# Mutating a nanobody against a Chloroflexota HEAT repeat protein

The target was a HEAT repeat domain-containing protein from Chloroflexota.

Target sequence: MSERARKSLKRAAVGAAVGLTLGFAIGWWLWPVQYTNTAPTVLRQDYRDDYVVMVATAYEVDGDRERARERLKLLDPDEPAAPVVELAERLVEAGGSADDITRLARLAWALGATTSTLIPYLEGPP

Starting nanobody, numbered sequentially along the chain: EVQLVESGGGLVQPGRSLTLSCAASGSISSNSLLGWYRQAPGKQRELVAAINSGGTAYADSVKGRFTISRDNAKNSIYLQMNSLRPEDTALYYCARSDVYYLGYDYWGQGTQVTVSS

Predicted structure:
Amino acid sequence: MSERARKSLKRAAVGAAVGLTLGFAIGWWLWPVQYTNTAPTVLRQDYRDDYVVMVATAYEVDGDRERARERLKLLDPDEPAAPVVELAERLVEAGGSADDITRLARLAWALGATTSTLIPYLEGPP
Amino acid sequence: EVQLVESGGGLVQPGRSLTLSCAASGSISSNSLLGWYRQAPGKQRELVAAINSGGTAYADSVKGRFTISRDNAKNSIYLQMNSLRPEDTALYYCARSDVYYLGYDYWGQGTQVTVSS
């Protein structure tokens, strides 16, 4: 392997790292500004909700309660189940998909949390 | 303020039954969510069963074996535990839940259930 080839590989790796860093920083910086300019009182552009849905979907597949808990600690270190319950409750109020609400309710239950509103979604068919 | 008092625990053999009781001191709304938690040594606390005016829910590990019920006249809830297994051994807590499961007082005395031959 020539010195030129090794040097090219290092430059490509640095360029990829810089590009990823700049792309993430630019996207993050511009993205929050865009959301700030919308009607914030009625708009709930919350990346947390998308993250909660992702965690709940993964939990439905792997059944790994502790992995789900660790992932949710990024949103609420003291009460990891709170973001899940809050989203499920909002979906019930908004008339959301019963399947989505059930997925969230089951994750919340696994984390030790439920509410009166979520109980019917936990009783599903045997 | 509502206080919850658990009773009915004990030592039983596998395959036997046990009924836990939880008496509430003070007024509890009929819409309140009430439930049972358990915690085995070295394990995390888990929600076992819950009841409100609209229905009941159970952990998968106890479905078909445990039944939660409520007696509004006695301001009490019960957990009927059938076909007990050694893995059901735990300290069982009664709890009340509002809209969000935050601020439950499930650190009361609890009642010990031990399933061993």

Every statement about binding here rests on a computed assessment of predicted structures, and nothing was measured.

Step 1. With N52T, in CDR2, the nanobody was predicted to bind better than the starting design. The asparagine had hydrogen bonded to the backbone of target S116 and rested against target I119. Threonine also hydrogen bonded to S116 and touched I119, but it packed against S116 as well. The pose shifted, bringing in CDR3: binder Y100 met target T115, while binder L102 lay against target T114 and formed a backbone-to-backbone hydrogen bond with it. The shorter polar side chain may have let the nanobody settle more snugly along this stretch of the target. N52T was carried forward in the working design.

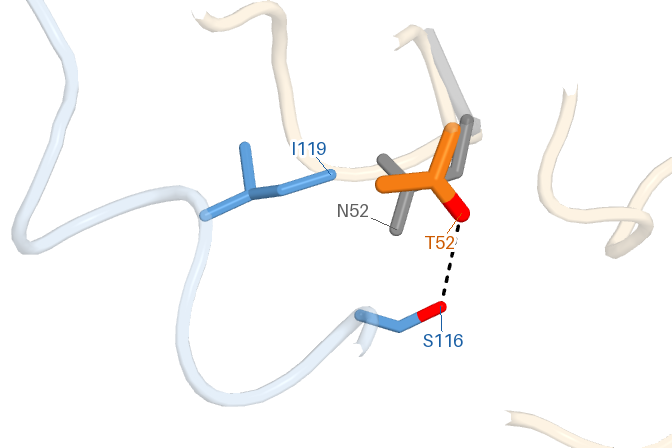
N52T beside target S116 and I119, with the old binder laid onto the new pose, the old side chain in gray, the new one in orange and target residues in blue. Here and below, any dashes link polar atoms that lie close in one sampled model; only those that persist from model to model count as bonds in the text.

Step 2. T52V lowered predicted affinity, so threonine stayed. Valine has nearly the same shape as threonine, with a methyl group in place of the hydroxyl. It preserved the packing against target S116 and I119 but lost the hydrogen bond to S116. This close comparison suggested that the hydroxyl itself mattered, beyond the space the side chain filled.

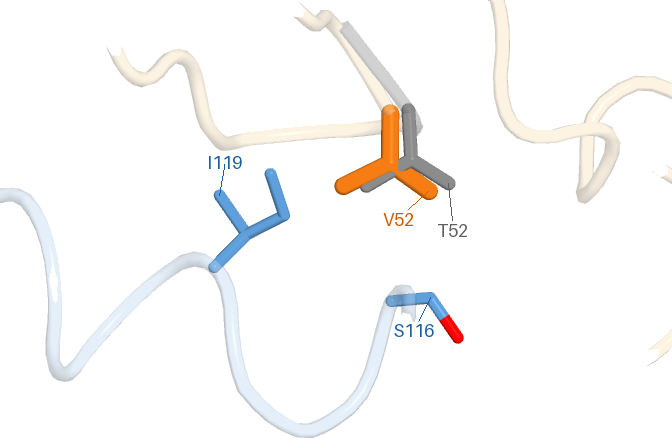
T52V with target S116 and I119.

Step 3. Y101F, in CDR3, was predicted to be harmless but brought no gain, and it was not kept. The tyrosine had leaned on target V85 and A113. Phenylalanine gave up those contacts and made a main-chain hydrogen bond with target T114. Next door, binder L102 lost both its hydrogen bond and its packing with T114 and met target A81 and A82 instead. The loop seemed to have traded one set of contacts for another of similar worth.

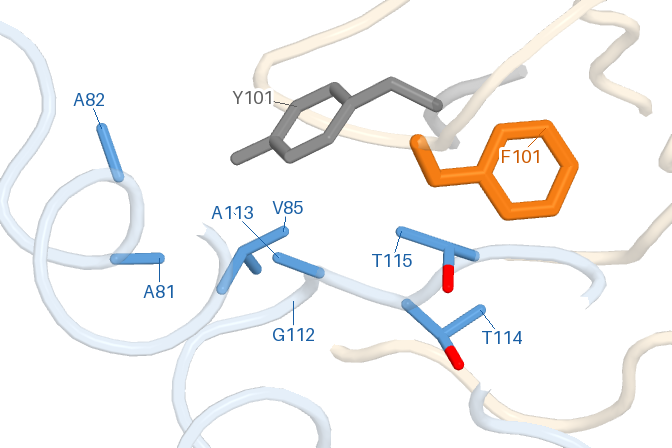
Y101F with target A81, A82, V85 and the stretch from G112 to T115.

Step 4. A57T, in CDR2, underperformed the working design in silico and was dropped. The alanine's methyl group had sat against a hydrophobic patch formed by target W109, I119 and L122. Threonine retained those contacts and added a hydrogen bond to target E123, and binder L47 picked up target A113. However, binder T52 lost its contact with target I119. The branched side chain may have disturbed the neighbouring packing by more than the new hydrogen bond could repay.

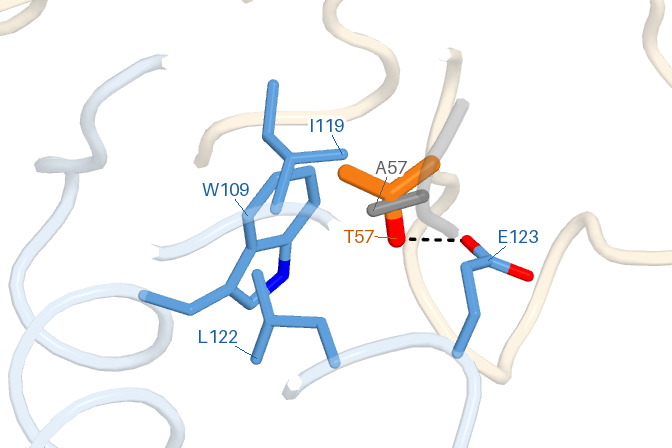
A57T with target W109, I119, L122 and E123.

Step 5. Predicted binding was much weaker with A57L, and alanine was retained. Where alanine had fitted against target W109, I119 and L122, the leucine variant could not be placed reliably on the target at all. Leucine would suit those neighbours chemically, so its size was the likelier problem, although there were no dependable new contacts to confirm this.

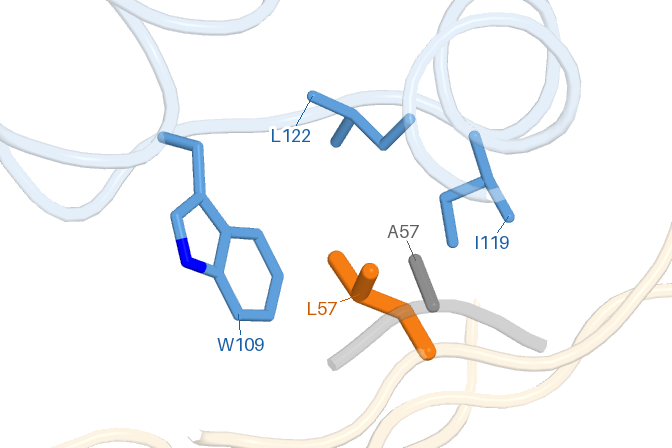
A57L with target W109, I119 and L122.

Step 6. A50R, also in CDR2, was predicted to be very harmful and was discarded. Binder A50 had lain against target W109, and with arginine there the complex had no trustworthy arrangement. Arginine can stack on tryptophan when it has room, but a long, charged side chain probably could not be accommodated where a methyl group had been.

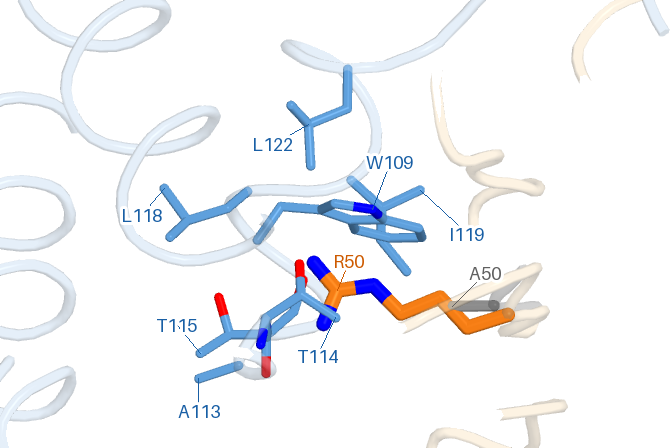
A50R, with the variant laid onto the earlier design's pose, among target residues including W109, T114, I119 and L122.

Step 7. Predicted affinity fell sharply with V99W, in CDR3, leaving the working design unchanged. Neither valine nor tryptophan made a consistent contact with the target. The pose nevertheless moved: binder L47 lost its backbone hydrogen bond to target W109, binder Y100 left target T115, and binder Y101 left target A113. The large ring may have acted indirectly, reshaping CDR3 and with it the way the nanobody sat.

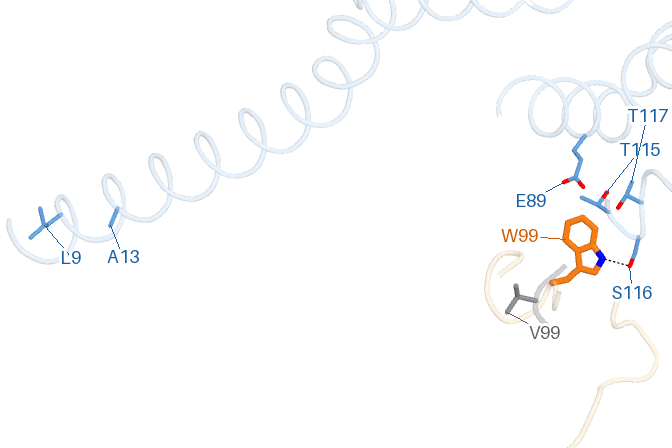
V99W with target L9, A13, E89 and T115 to T117.

Step 8. The A57I variant was predicted to bind far worse and was set aside. Alanine's contacts with target W109, I119 and L122 gave way to a complex with no well-defined binding mode. Isoleucine branches closer to the backbone than leucine but fared similarly, which pointed to added bulk more than to a particular shape.

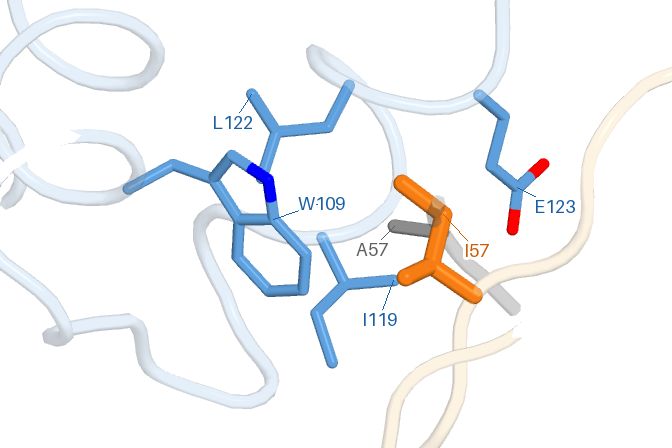
A57I with target W109, I119, L122 and E123.

Step 9. A50N underperformed by a wide margin in silico, so position 50 remained alanine. The methyl group had touched target W109, whereas the asparagine variant had no credible placement on the target. Asparagine is neutral and much smaller than arginine, so charge alone could not account for both results. The site appeared to favor something small and nonpolar, though these mutations did not separate size from polarity.

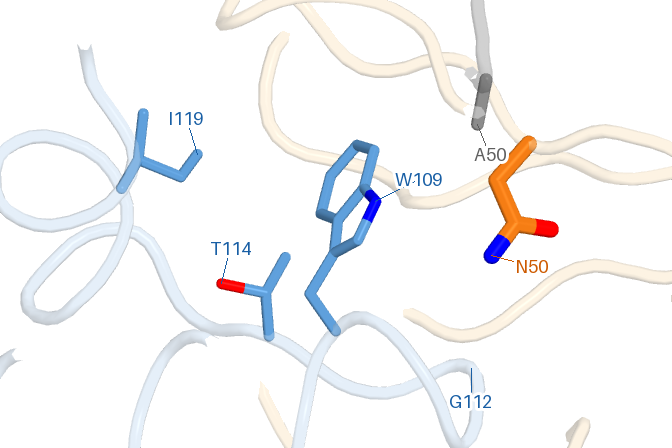
A50N with target W109, G112, T114 and I119.

Step 10. Y100F, in CDR3, left predicted affinity about the same and was not adopted. The tyrosine had hydrogen bonded to target E89 and T117 and packed against E89 and T115. Phenylalanine, lacking the hydroxyl, only grazed target T114 and T115. The contacts did not explain why that loss cost so little. One possibility is that the hydrogen bonds offered little net benefit, as often happens when water can satisfy the same groups.

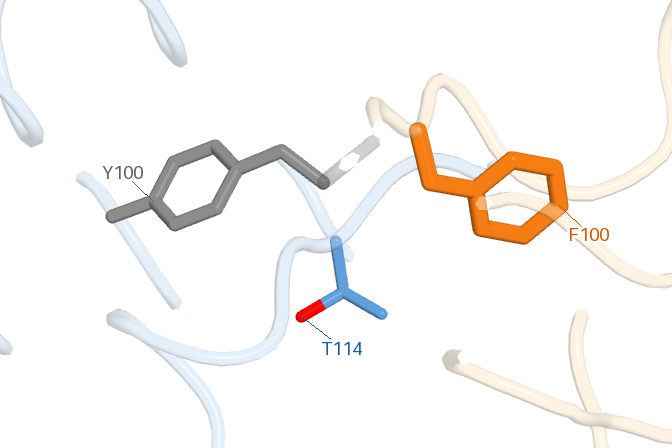
Y100F near target T114, with the old binder laid onto the new pose.

Step 11. A57E weakened predicted binding and was not carried forward. Glutamate still reached target W109 and L122, but it lost alanine's contact with target I119 and put a negative charge near target E123. Binder T52 also came away from I119, as it had with A57T. Charge repulsion plausibly added to the difficulty of fitting a larger side chain.

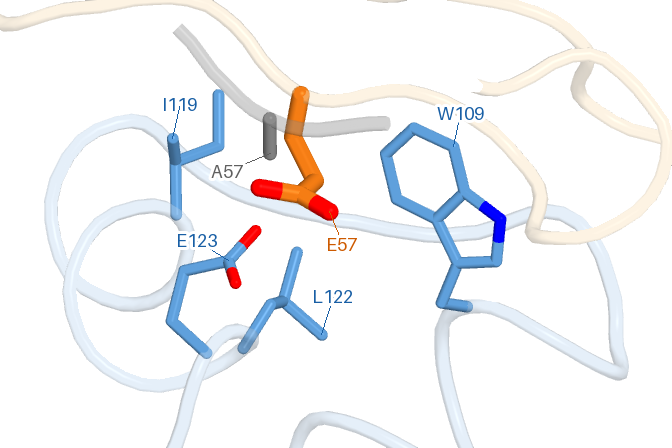
A57E with target W109, I119, L122 and E123.

Step 12. Y101S was predicted to be harmful, and the working design kept its tyrosine. The ring had rested on target V85 and A113, while serine found no lasting partner. The nanobody changed position, binder Y100 lost target T115, and binder L102 lost its packing and backbone hydrogen bond with target T114. Since phenylalanine had been tolerated, the bulky ring probably mattered more than the hydroxyl, perhaps by supporting CDR3 against the target.

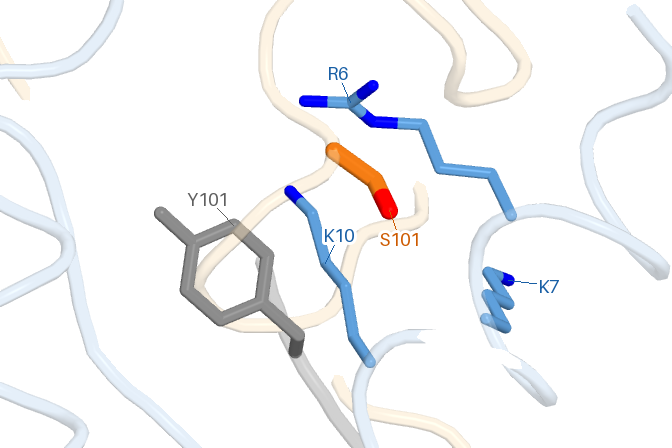
Y101S with target R6, K7 and K10, the old binder laid onto the new pose.

Step 13. With A57W, predicted affinity fell steeply, and the mutation was rejected. No reliable pose emerged to replace the one in which alanine met target W109, I119 and L122. An aromatic partner for W109 might look attractive, but the largest side chain of all presumably had no room there.

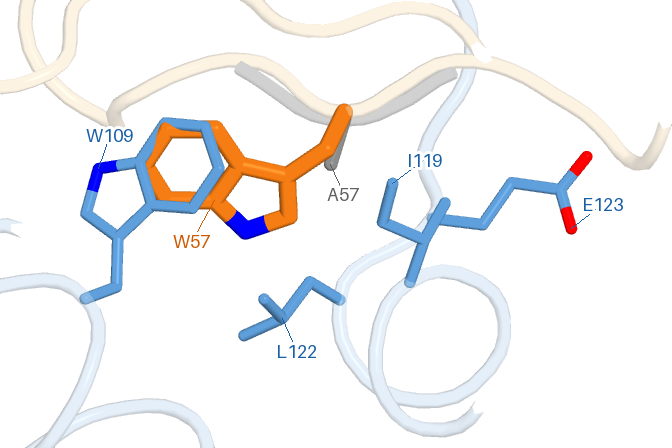
A57W, with the variant laid onto the earlier design's pose, beside target W109, I119, L122 and E123.

Step 14. L33M, in CDR1, gave a nanobody predicted to bind worse, so leucine stayed. Leucine had contacted target T114 and T115, and the longer methionine extended to target S116 and I119 as well. Meanwhile, binder T52 lost its hydrogen bond to S116 and binder Y100 lost its contact with T115. Methionine may have intruded on a spot that T52 already served well, consistent with the cost of losing that hydrogen bond in step 2.

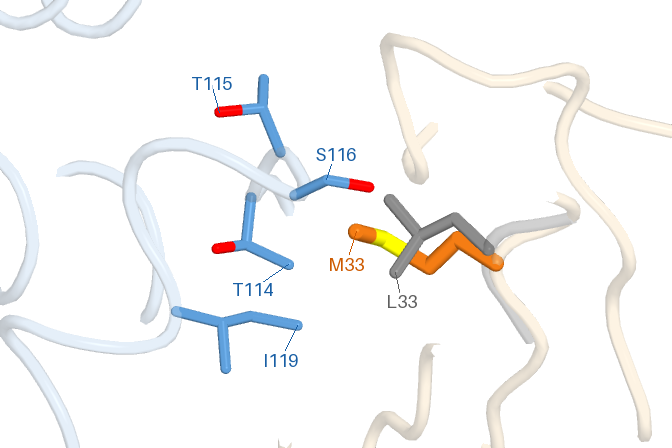
L33M with target T114, T115, S116 and I119.

Step 15. A57F was predicted to be strongly harmful and was left out. Alanine's fit against target W109, I119 and L122 was again replaced by an uncertain placement of the whole nanobody. Aromatic and aliphatic replacements had behaved alike, supporting the inference that this patch lay too close to the binder's backbone for a large hydrophobic group.

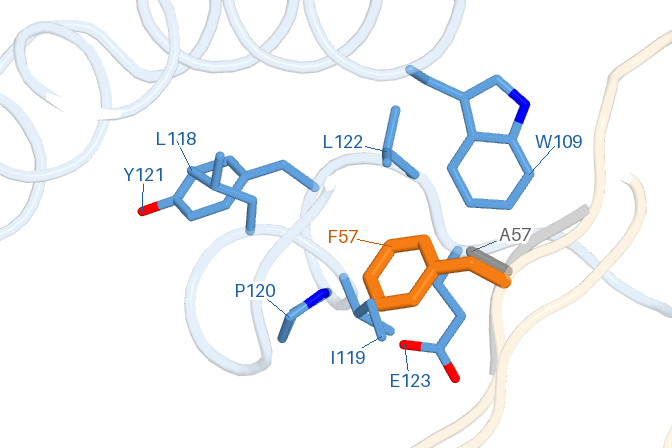
A57F, with the variant laid onto the earlier design's pose, beside target W109 and L118 to E123.

Step 16. V99T outperformed the working design in silico and was kept. Like valine, threonine made no persistent contact with the target, so the contacts did not explain the gain. Exchanging a methyl group for a hydroxyl at nearly constant size may have suited the solvent exposure or conformation of CDR3. An indirect role would also fit the disruption seen with tryptophan.

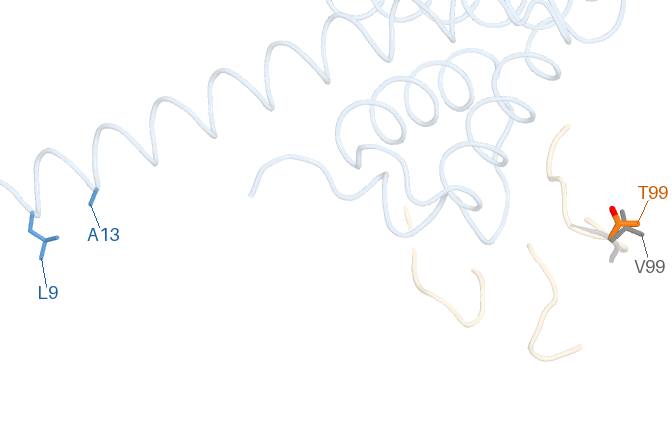
V99T with target L9 and A13.

The best design overall was N52T+V99T. It was predicted to bind far better than the starting nanobody, although confidence in its modelled interface was only moderate.

Final sequence: EVQLVESGGGLVQPGRSLTLSCAASGSISSNSLLGWYRQAPGKQRELVAAITSGGTAYADSVKGRFTISRDNAKNSIYLQMNSLRPEDTALYYCARSDTYYLGYDYWGQGTQVTVSS

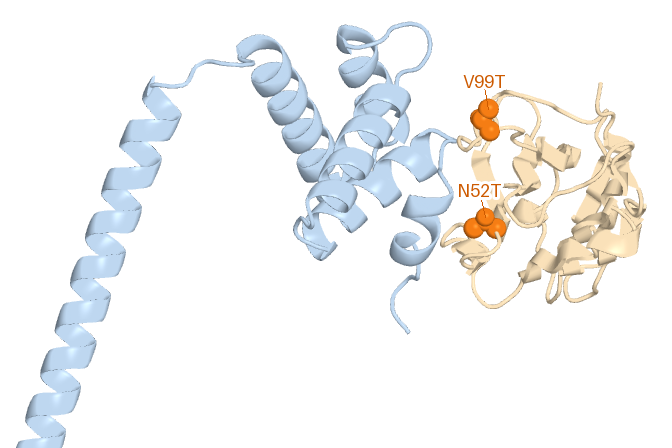
The whole final complex, with the target in pale blue, the binder in pale orange and the side chains of N52T+V99T as orange spheres.

The predictions favored a binder that fitted closely along the target from W109 to L122. In the final model, framework Y37 hydrogen bonded to the backbone of target G112, and framework L47 made a backbone hydrogen bond to target W109 while packing against W109, G112 and T114. Binder L102 paired its backbone with that of target T114. These binder positions were never mutated, so their side-chain preferences remained untested.

In CDR2, the predictions favored alanine at 50 against target W109, alanine at 57 against the target's W109, I119 and L122 patch, and threonine at 52, which both packed against target S116 and hydrogen bonded to it. In CDR1, leucine at 33 was preferred to the longer methionine. In CDR3, either tyrosine or phenylalanine served at 100 and at 101 when changed singly, and the small, polar threonine did best at 99 despite having no steady partner on the target.

The changes to avoid, on these predictions, were larger side chains at binder positions 50 and 57, a negative charge near target E123, loss of the hydroxyl at binder 52, loss of the ring at 101 and great bulk at 99. Extra contacts from a mutated residue did not raise predicted affinity when they came at the expense of its neighbours' fit.